# A helical minibinder against a cyanobacterial DjlA-domain protein

Target, a co-chaperone DjlA N-terminal domain-containing protein from Cyanophyceae (possibly one domain of it): MTSDSTRKMIGNWFYRQSLNFKQQPADDVIEYFAKALLIAAKGDRVLSQAERDWVVGLTAAKGGSEQLIEELKNYSADEDVEQVIASHPFSDQGRRTLIYTAIQACGADGEYNEAEKACIRKIAALLKVSEDVVKEIEELCEQEKAQFQKRIKLLYPDGHPLLVEDNNN

Starting minibinder, 85 residues: SMEEYFDAREEALEEADDAANARIADLREQVKALLAENPNATKTPEYERVFDAMEKAVEARMKIMNAQNDLEDERFEYELAQAQQ

Predicted structure:
Amino acid sequence: MTSDSTRKMIGNWFYRQSLNFKQQPADDVIEYFAKALLIAAKGDRVLSQAERDWVVGLTAAKGGSEQLIEELKNYSADEDVEQVIASHPFSDQGRRTLIYTAIQACGADGEYNEAEKACIRKIAALLKVSEDVVKEIEELCEQEKAQFQKRIKLLYPDGHPLLVEDNNN
Amino acid sequence: SMEEYFDAREEALEEADDAANARIADLREQVKALLAENPNATKTPEYERVFDAMEKAVEARMKIMNAQNDLEDERFEYELAQAQQ
């Protein structure tokens, strides 16, 4: 069980590292992000456990409440994404971050494919984020993925038993 | 004292933030209820009024956050001035 002060310390750390924020945003923002991300990752298919684990883990790292974490473990993601967006005003300060994070969530269990790209464009249209901005975000995500792989190779040139590869035993 | 002044303002801003969060939570539930009752509620005057109220509450919360930042800056400048004497 995580106290409120502890979860806020964790969330403040995460937001400082990820976005250079002084502190985590309000709980309602964290909840809307998490639900929108699960809907985006699901699309018209079945939401994989890997995608759910990715979003739930991210939400915990953002300082999400224990109640929210438990809810997300069982959240069906069957709501219309338009209705989820309509139930909370995404300020200009969160629209692009939602798209950026949704692209990462879509790729959590594999490639960011054409069906997921179409889902992202639907969300972007609802958020009034232009196609040009979406393309810039997608390019950034590709660059970050390459830098992440480069970092792991630099830090563990001979591998490590904990790396997500064939070294599970 | 100036310390008491800063502390009182900090407490007042925390209370305002708590009130804003409670207001936003209430309005969110109202919007959710409208959308559950009518999927096309986004085109109704009732939804527009509630959503507008929610946007204003979120803006107020952002203004409170800016005021908290300003208070931190004011306290820092005061403490720096005291240390330079």

The site comprised two stretches of the target. One ran from the loop residues K22–A26 into a helix bearing D28, E31 and Y32. The other ran from the helical residues Q83–S87 into a loop containing H88, P89 and D92. The binder faced them with two helices. All structures and binding effects described here were computed, not measured.

Edits refer to the binder, and each variant was built on and compared with the reference, the best design up to that point.

## The surface around target A86 and P89

T42S+M54F changed loop residue T42, which grazed target A86, and M54 in helix 2, which packed against target P89. The modelled interaction became much weaker, and no reliable binding pose emerged. A rigid ring may fit poorly where flexible methionine lay, although the loop edit could also have contributed.

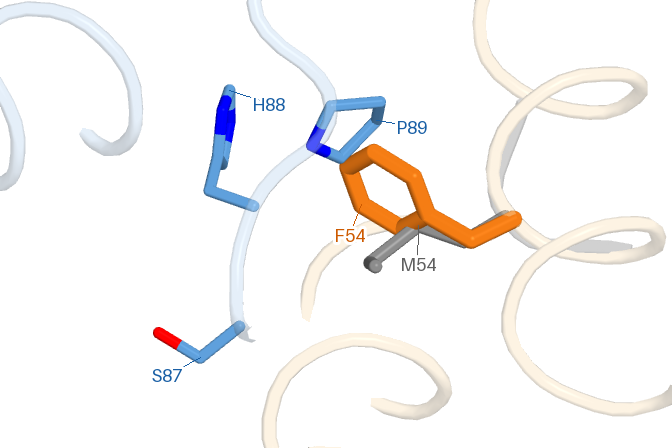
M54F overlaid on the earlier pose near target S87, H88 and P89, with the old side chain in gray, the new one in orange and target residues in blue. Here and below, any dashes link polar atoms that lie close in one sampled model; the description keeps to bonds found in a majority of the models.

I24L+L35Y altered helix 1, where I24 only brushed target D28 and L35 rested on target A86 and S87. This variant ranked worse. Y35 lay against target Q83 instead, and binder V31 lost its packing on target S87. The larger ring probably could not sit where leucine had.

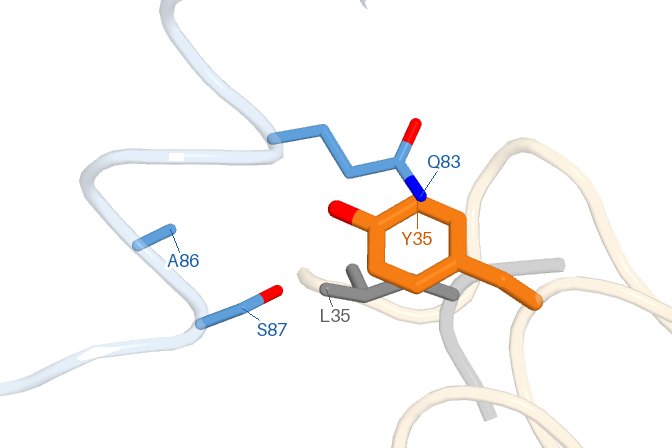
L35Y beside target Q83, A86 and S87.

E37A+E55K replaced E37, which had no stable target contact, and E55, which packed on target P89 from helix 2. The pair outperformed the starting design in silico and became the reference. A37 stayed clear of the target, and K55 kept the proline contact. A positive charge plausibly suited nearby target D92 better than a negative one, though neither edit was tested alone.

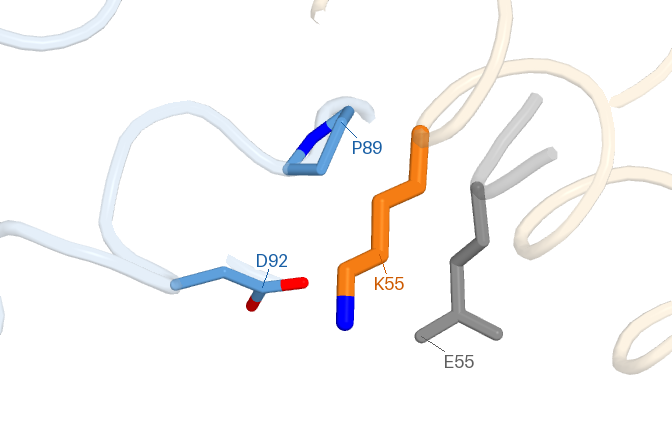
E55K with target P89 and D92.

R28F+M54F put aromatic rings at two contact positions. R28, in helix 1, formed a salt bridge to target E31, hydrogen-bonded to target Y32 and packed on that tyrosine and target H88; M54 lay against target H88 and P89. The modelled interface deteriorated sharply. The binder could not be placed with confidence, perhaps because F28 offered no polar group and F54 crowded the loop.

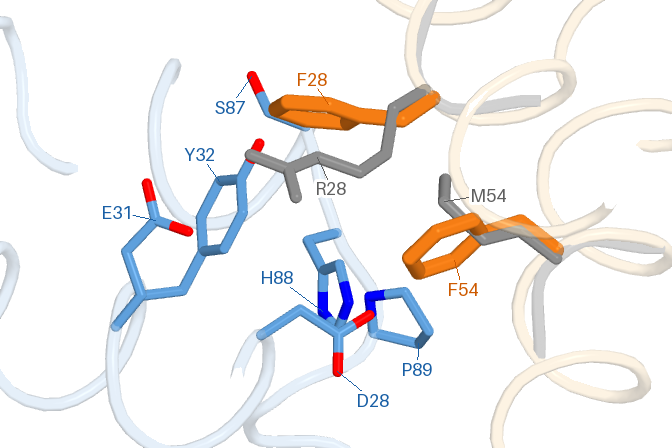
R28F+M54F superposed on the earlier pose, with target D28, E31, Y32, H88 and P89.

In L35V+F51Y, the edits fell on L35, which covered target A86 and S87, and F51 in helix 2, which touched target A86, H88 and P89. The variant underperformed in silico. V35 met only target Q83, and Y51 only target P89. Binder M54 and M65 lost target H88 and P25, respectively, while R28 gained packing on target D28. A shorter side chain and an added hydroxyl may together have unsettled the fit.

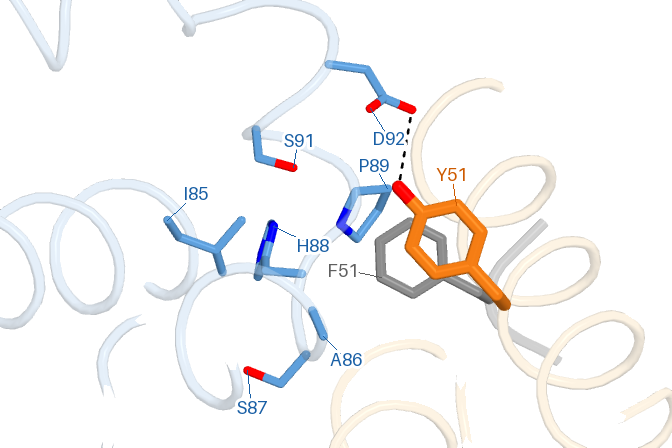
F51Y next to target A86, S87, H88 and P89.

K55N+E59L exchanged K55, seated on target P89, and E59, which skimmed target Q93. The edits were predicted to diminish binding greatly and left no dependable pose. Asparagine lacks lysine's positive charge and is shorter than both residues that had packed on the proline, which may explain part of the loss.

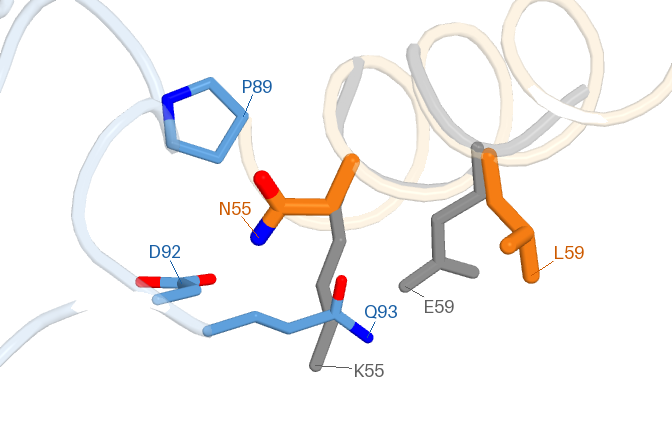
K55N+E59L mapped onto the earlier pose near target P89, D92 and Q93.

## The region from target K22 to Y32

R9Q+I24V changed two helix 1 residues: R9 had no lasting target contact, and I24 was marginally in touch with target D28. The modelled interaction grew stronger, and both edits were carried forward. Q9 and V24 were no more engaged than their predecessors; binder R28 gained packing on target D28, while M65 lost target P25. These shifts did not clearly explain the gain.

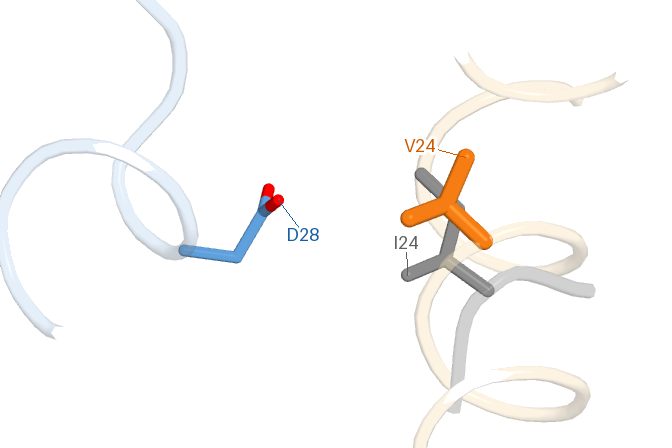
I24V near target D28.

E14Q+N69H combined an edit at E14, which did not engage the target, with one at N69 in helix 2, which hydrogen-bonded to target Q23. It ranked worse than the reference. H69 packed on target K22 instead. Binder R28 gained packing and a hydrogen bond with target Y32, and M65 traded packing on target Q23 for a backbone hydrogen bond. With losses and gains mixed, the cause was unclear.

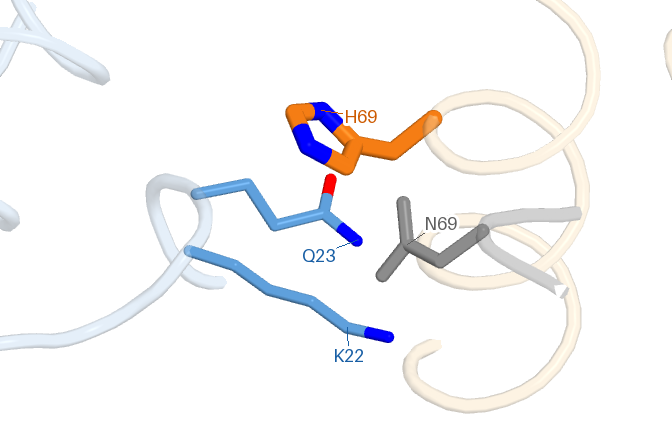
N69H alongside target K22 and Q23.

R28F+M65L removed R28, then packed on target D28 and paired with target E31, and M65, which leaned on target Q23 from helix 2. The modelled interface deteriorated severely, without a trustworthy pose. Phenylalanine at 28 had now appeared in two such variants, suggesting that a nonpolar ring suits these acidic neighbours poorly, but each included another edit.

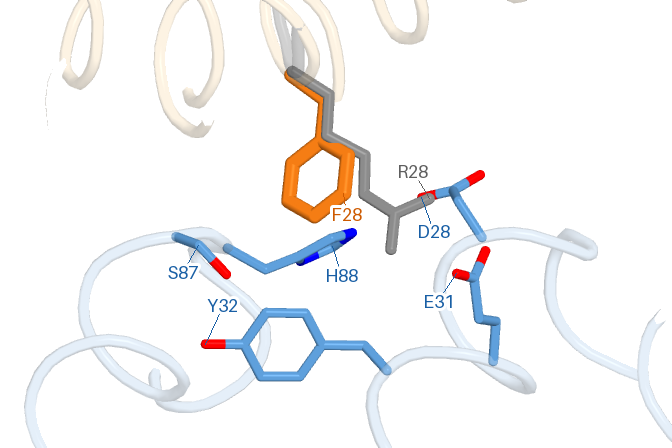
R28F laid over the earlier pose among target D28, E31, Y32 and H88.

R61T+M65F edited successive turns of helix 2. R61 packed on target A26 and formed a salt bridge with target D28, while M65 touched target Q23. This variant ranked far worse and had no well-defined binding position. Threonine could supply neither arginine's reach nor its charge, and phenylalanine may have fitted the loop less readily than methionine.

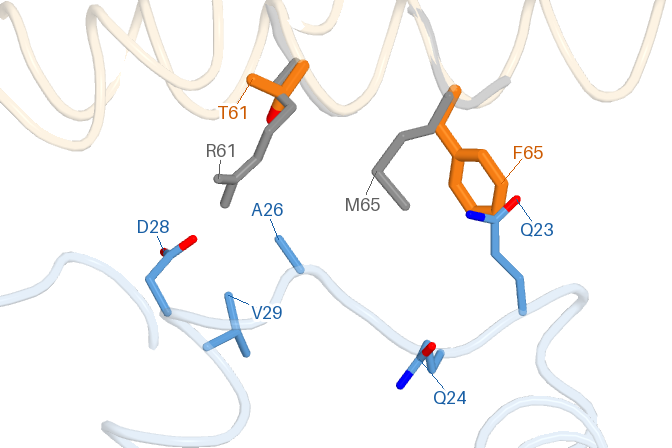
R61T+M65F overlaid on the earlier pose, with target Q23, Q24, A26 and D28.

## The contacts along target Q83–P89

L35G+T42W replaced the leucine lying on target A86 and S87 and the threonine at the edge of target A86. Predicted binding fell steeply, and no convincing complex was obtained. Glycine removes the packing side chain and tends to destabilize helices, while tryptophan may have been too bulky for the loop position.

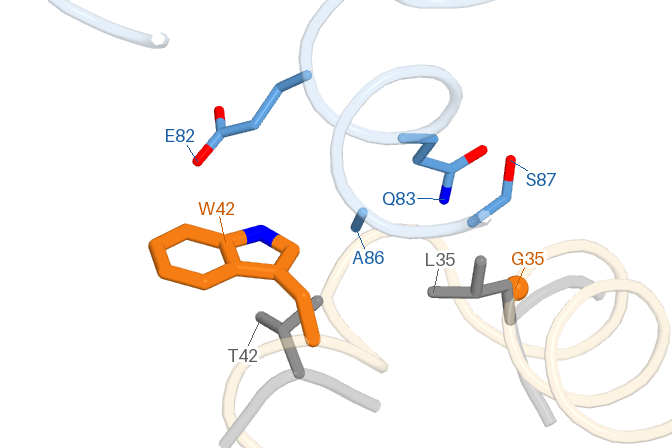
L35G+T42W superposed on the earlier pose near target Q83, A86 and S87.

V24I+F51R restored isoleucine at a position that just reached target D28, and replaced the ring packed on target H88 and P89. The variant underperformed heavily in silico, with its placement left uncertain. Since earlier references had tolerated I24, the likelier cause was the charged arginine in a spot suited to nonpolar packing.

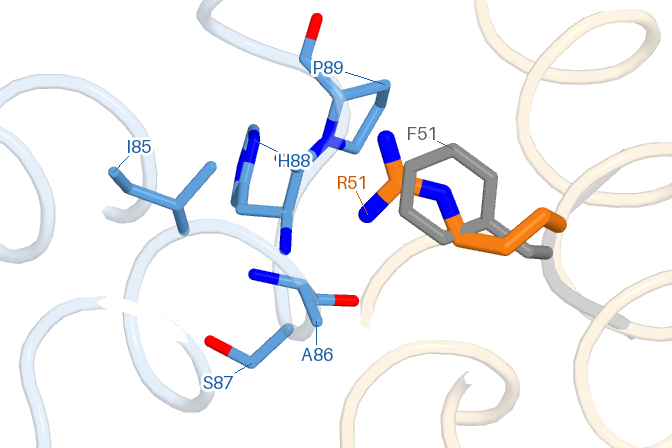
F51R mapped onto the earlier pose beside target A86, S87, H88 and P89.

V31L+M54L introduced leucine at V31, which met target S87 from helix 1, and at M54, which spanned target H88 and P89. The modelled interaction was much weaker. L31 still touched target S87, but L54 retained only target P89, and binder R28 picked up target H88. Branched leucine, like phenylalanine, may have been unable to follow methionine's path along the loop.

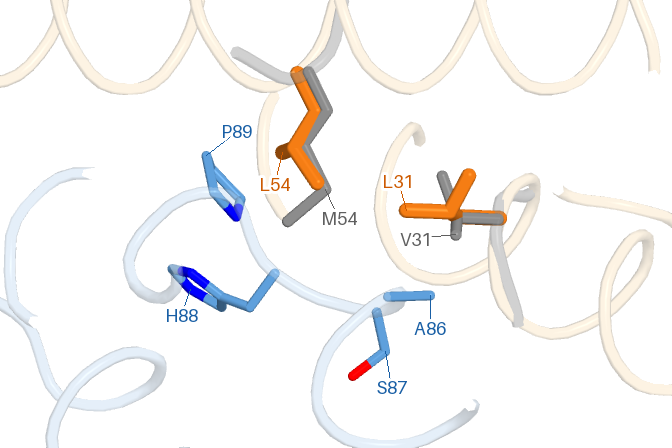
V31L+M54L against target A86, S87, H88 and P89.

V31L+L35V swapped the residues at two positions that both packed on target S87, with L35 also reaching target A86. The swap ranked far worse. L31 kept its contact, V35 shifted to target Q83 and A86, and binder R28 no longer packed on target D28. Overall composition was unchanged, so the placement of bulk along the helix probably mattered.

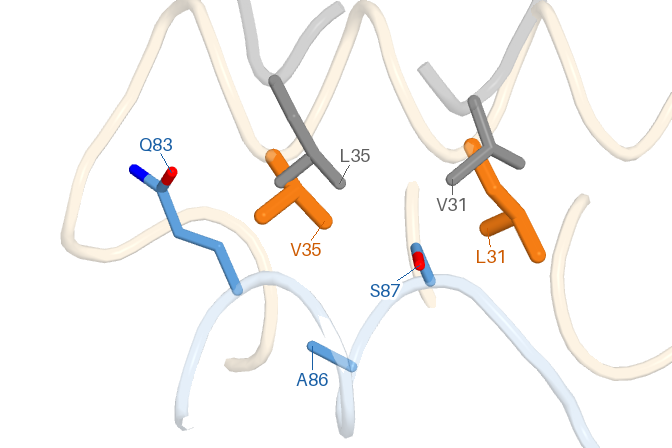
V31L+L35V with target Q83, A86 and S87.

## Polar contacts and the rim

R28N+M62S replaced R28, with its packing on target D28 and salt bridge to target E31, and M62 in helix 2, which had no consistent target contact. The edits were predicted to boost binding, and the variant became the reference. N28 hydrogen-bonded to target Y32, while S62 remained unengaged. Binder F51 regained target A86, M65 gained packing on target P25 and a backbone hydrogen bond to target Q23, and N69 lost its bond to that glutamine. The salt bridge was thus dispensable in this pair; a smaller polar residue may have let the helices settle more favorably.

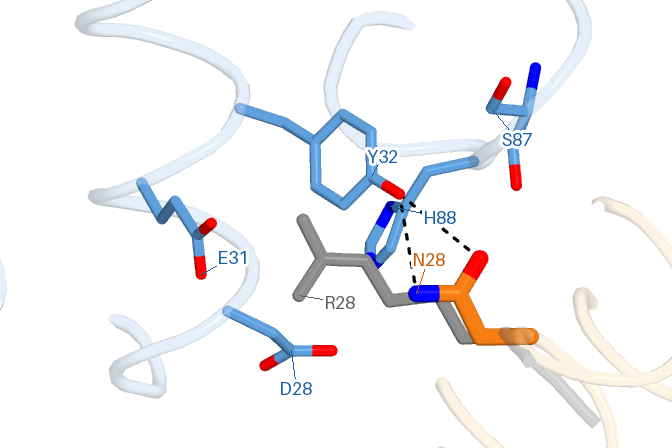
R28N amid target D28, E31, Y32 and H88.

A19V+E59Q changed two residues that had no steady contact with the target. The variant ranked about level with the reference, which was retained. Neither new side chain engaged the target, consistent with the neutral result.

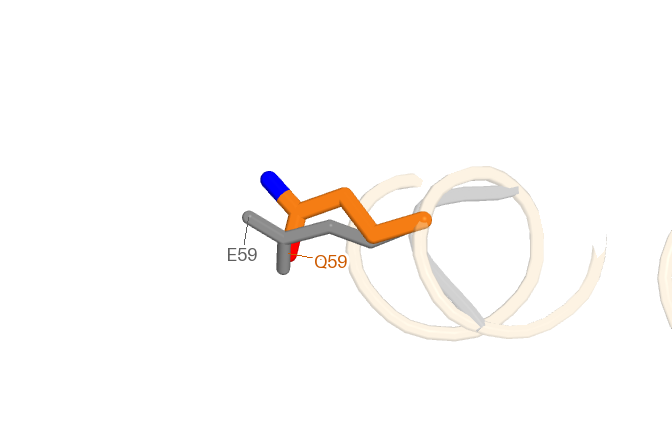
E59Q, with no target residue close enough to be drawn.

Y47F+N69D altered Y47 in helix 2, which hydrogen-bonded to the backbone of target A86, and N69, now only lightly touching target K22 and Q23. The modelled interface deteriorated markedly. F47 merely brushed target A86 and S87, and D69 remained peripheral. Loss of the tyrosine hydroxyl was the most direct explanation, although an effect of the new negative charge could not be excluded.

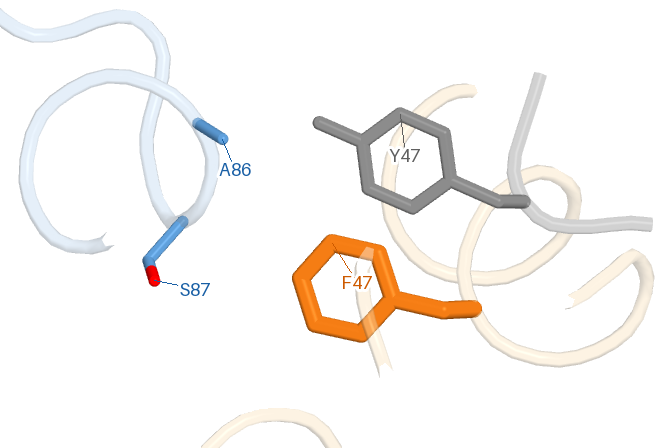
Y47F beside target A86 and S87.

## What the predictions favor at this site

The best design carried R9Q+I24V+R28N+E37A+E55K+M62S. It ranked far better than the starting design, and its interface was predicted with confidence.

Final sequence: SMEEYFDAQEEALEEADDAANARVADLNEQVKALLAANPNATKTPEYERVFDAMKKAVEARSKIMNAQNDLEDERFEYELAQAQQ

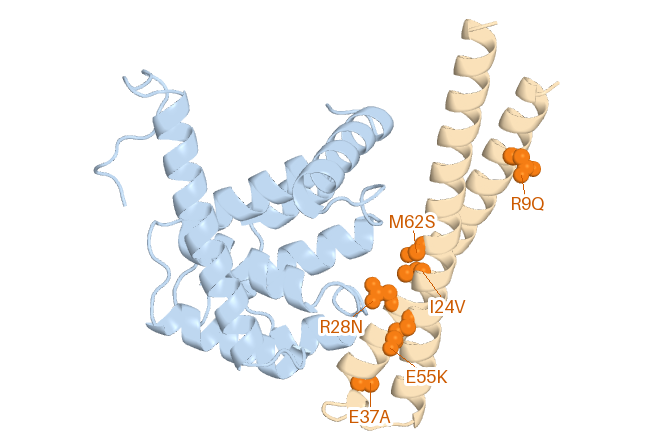
The final complex, with the target in pale blue, the binder in pale orange and side chains differing from the start as orange spheres.

The predictions favored closely fitted nonpolar side chains over target A86–P89: binder V31 on S87, L35 on A86 and S87, F51 on A86, H88 and P89, M54 on H88 and P89, and V58 on P89. Every variant that changed binder position 31, 35, 51 or 54 ranked worse, even with conservative substitutions.

Around this patch, the models favored a hydroxyl-bearing ring at binder 47 for the target A86 backbone, and long, positive side chains at 55 and 61, which in the final design formed salt bridges to target D92 and D28, respectively. Position 28 suited a small polar residue bonding to target Y32. At the other end, flexible binder M65 packed on target P25 and A26, and both it and N66 hydrogen-bonded to target Q23.

The predictions argued against reshaping the nonpolar patch, placing phenylalanine at binder 28, 54 or 65, or removing the polar groups of binder Y47 and R61. Because edits were made in pairs, these single-position preferences remain inferences.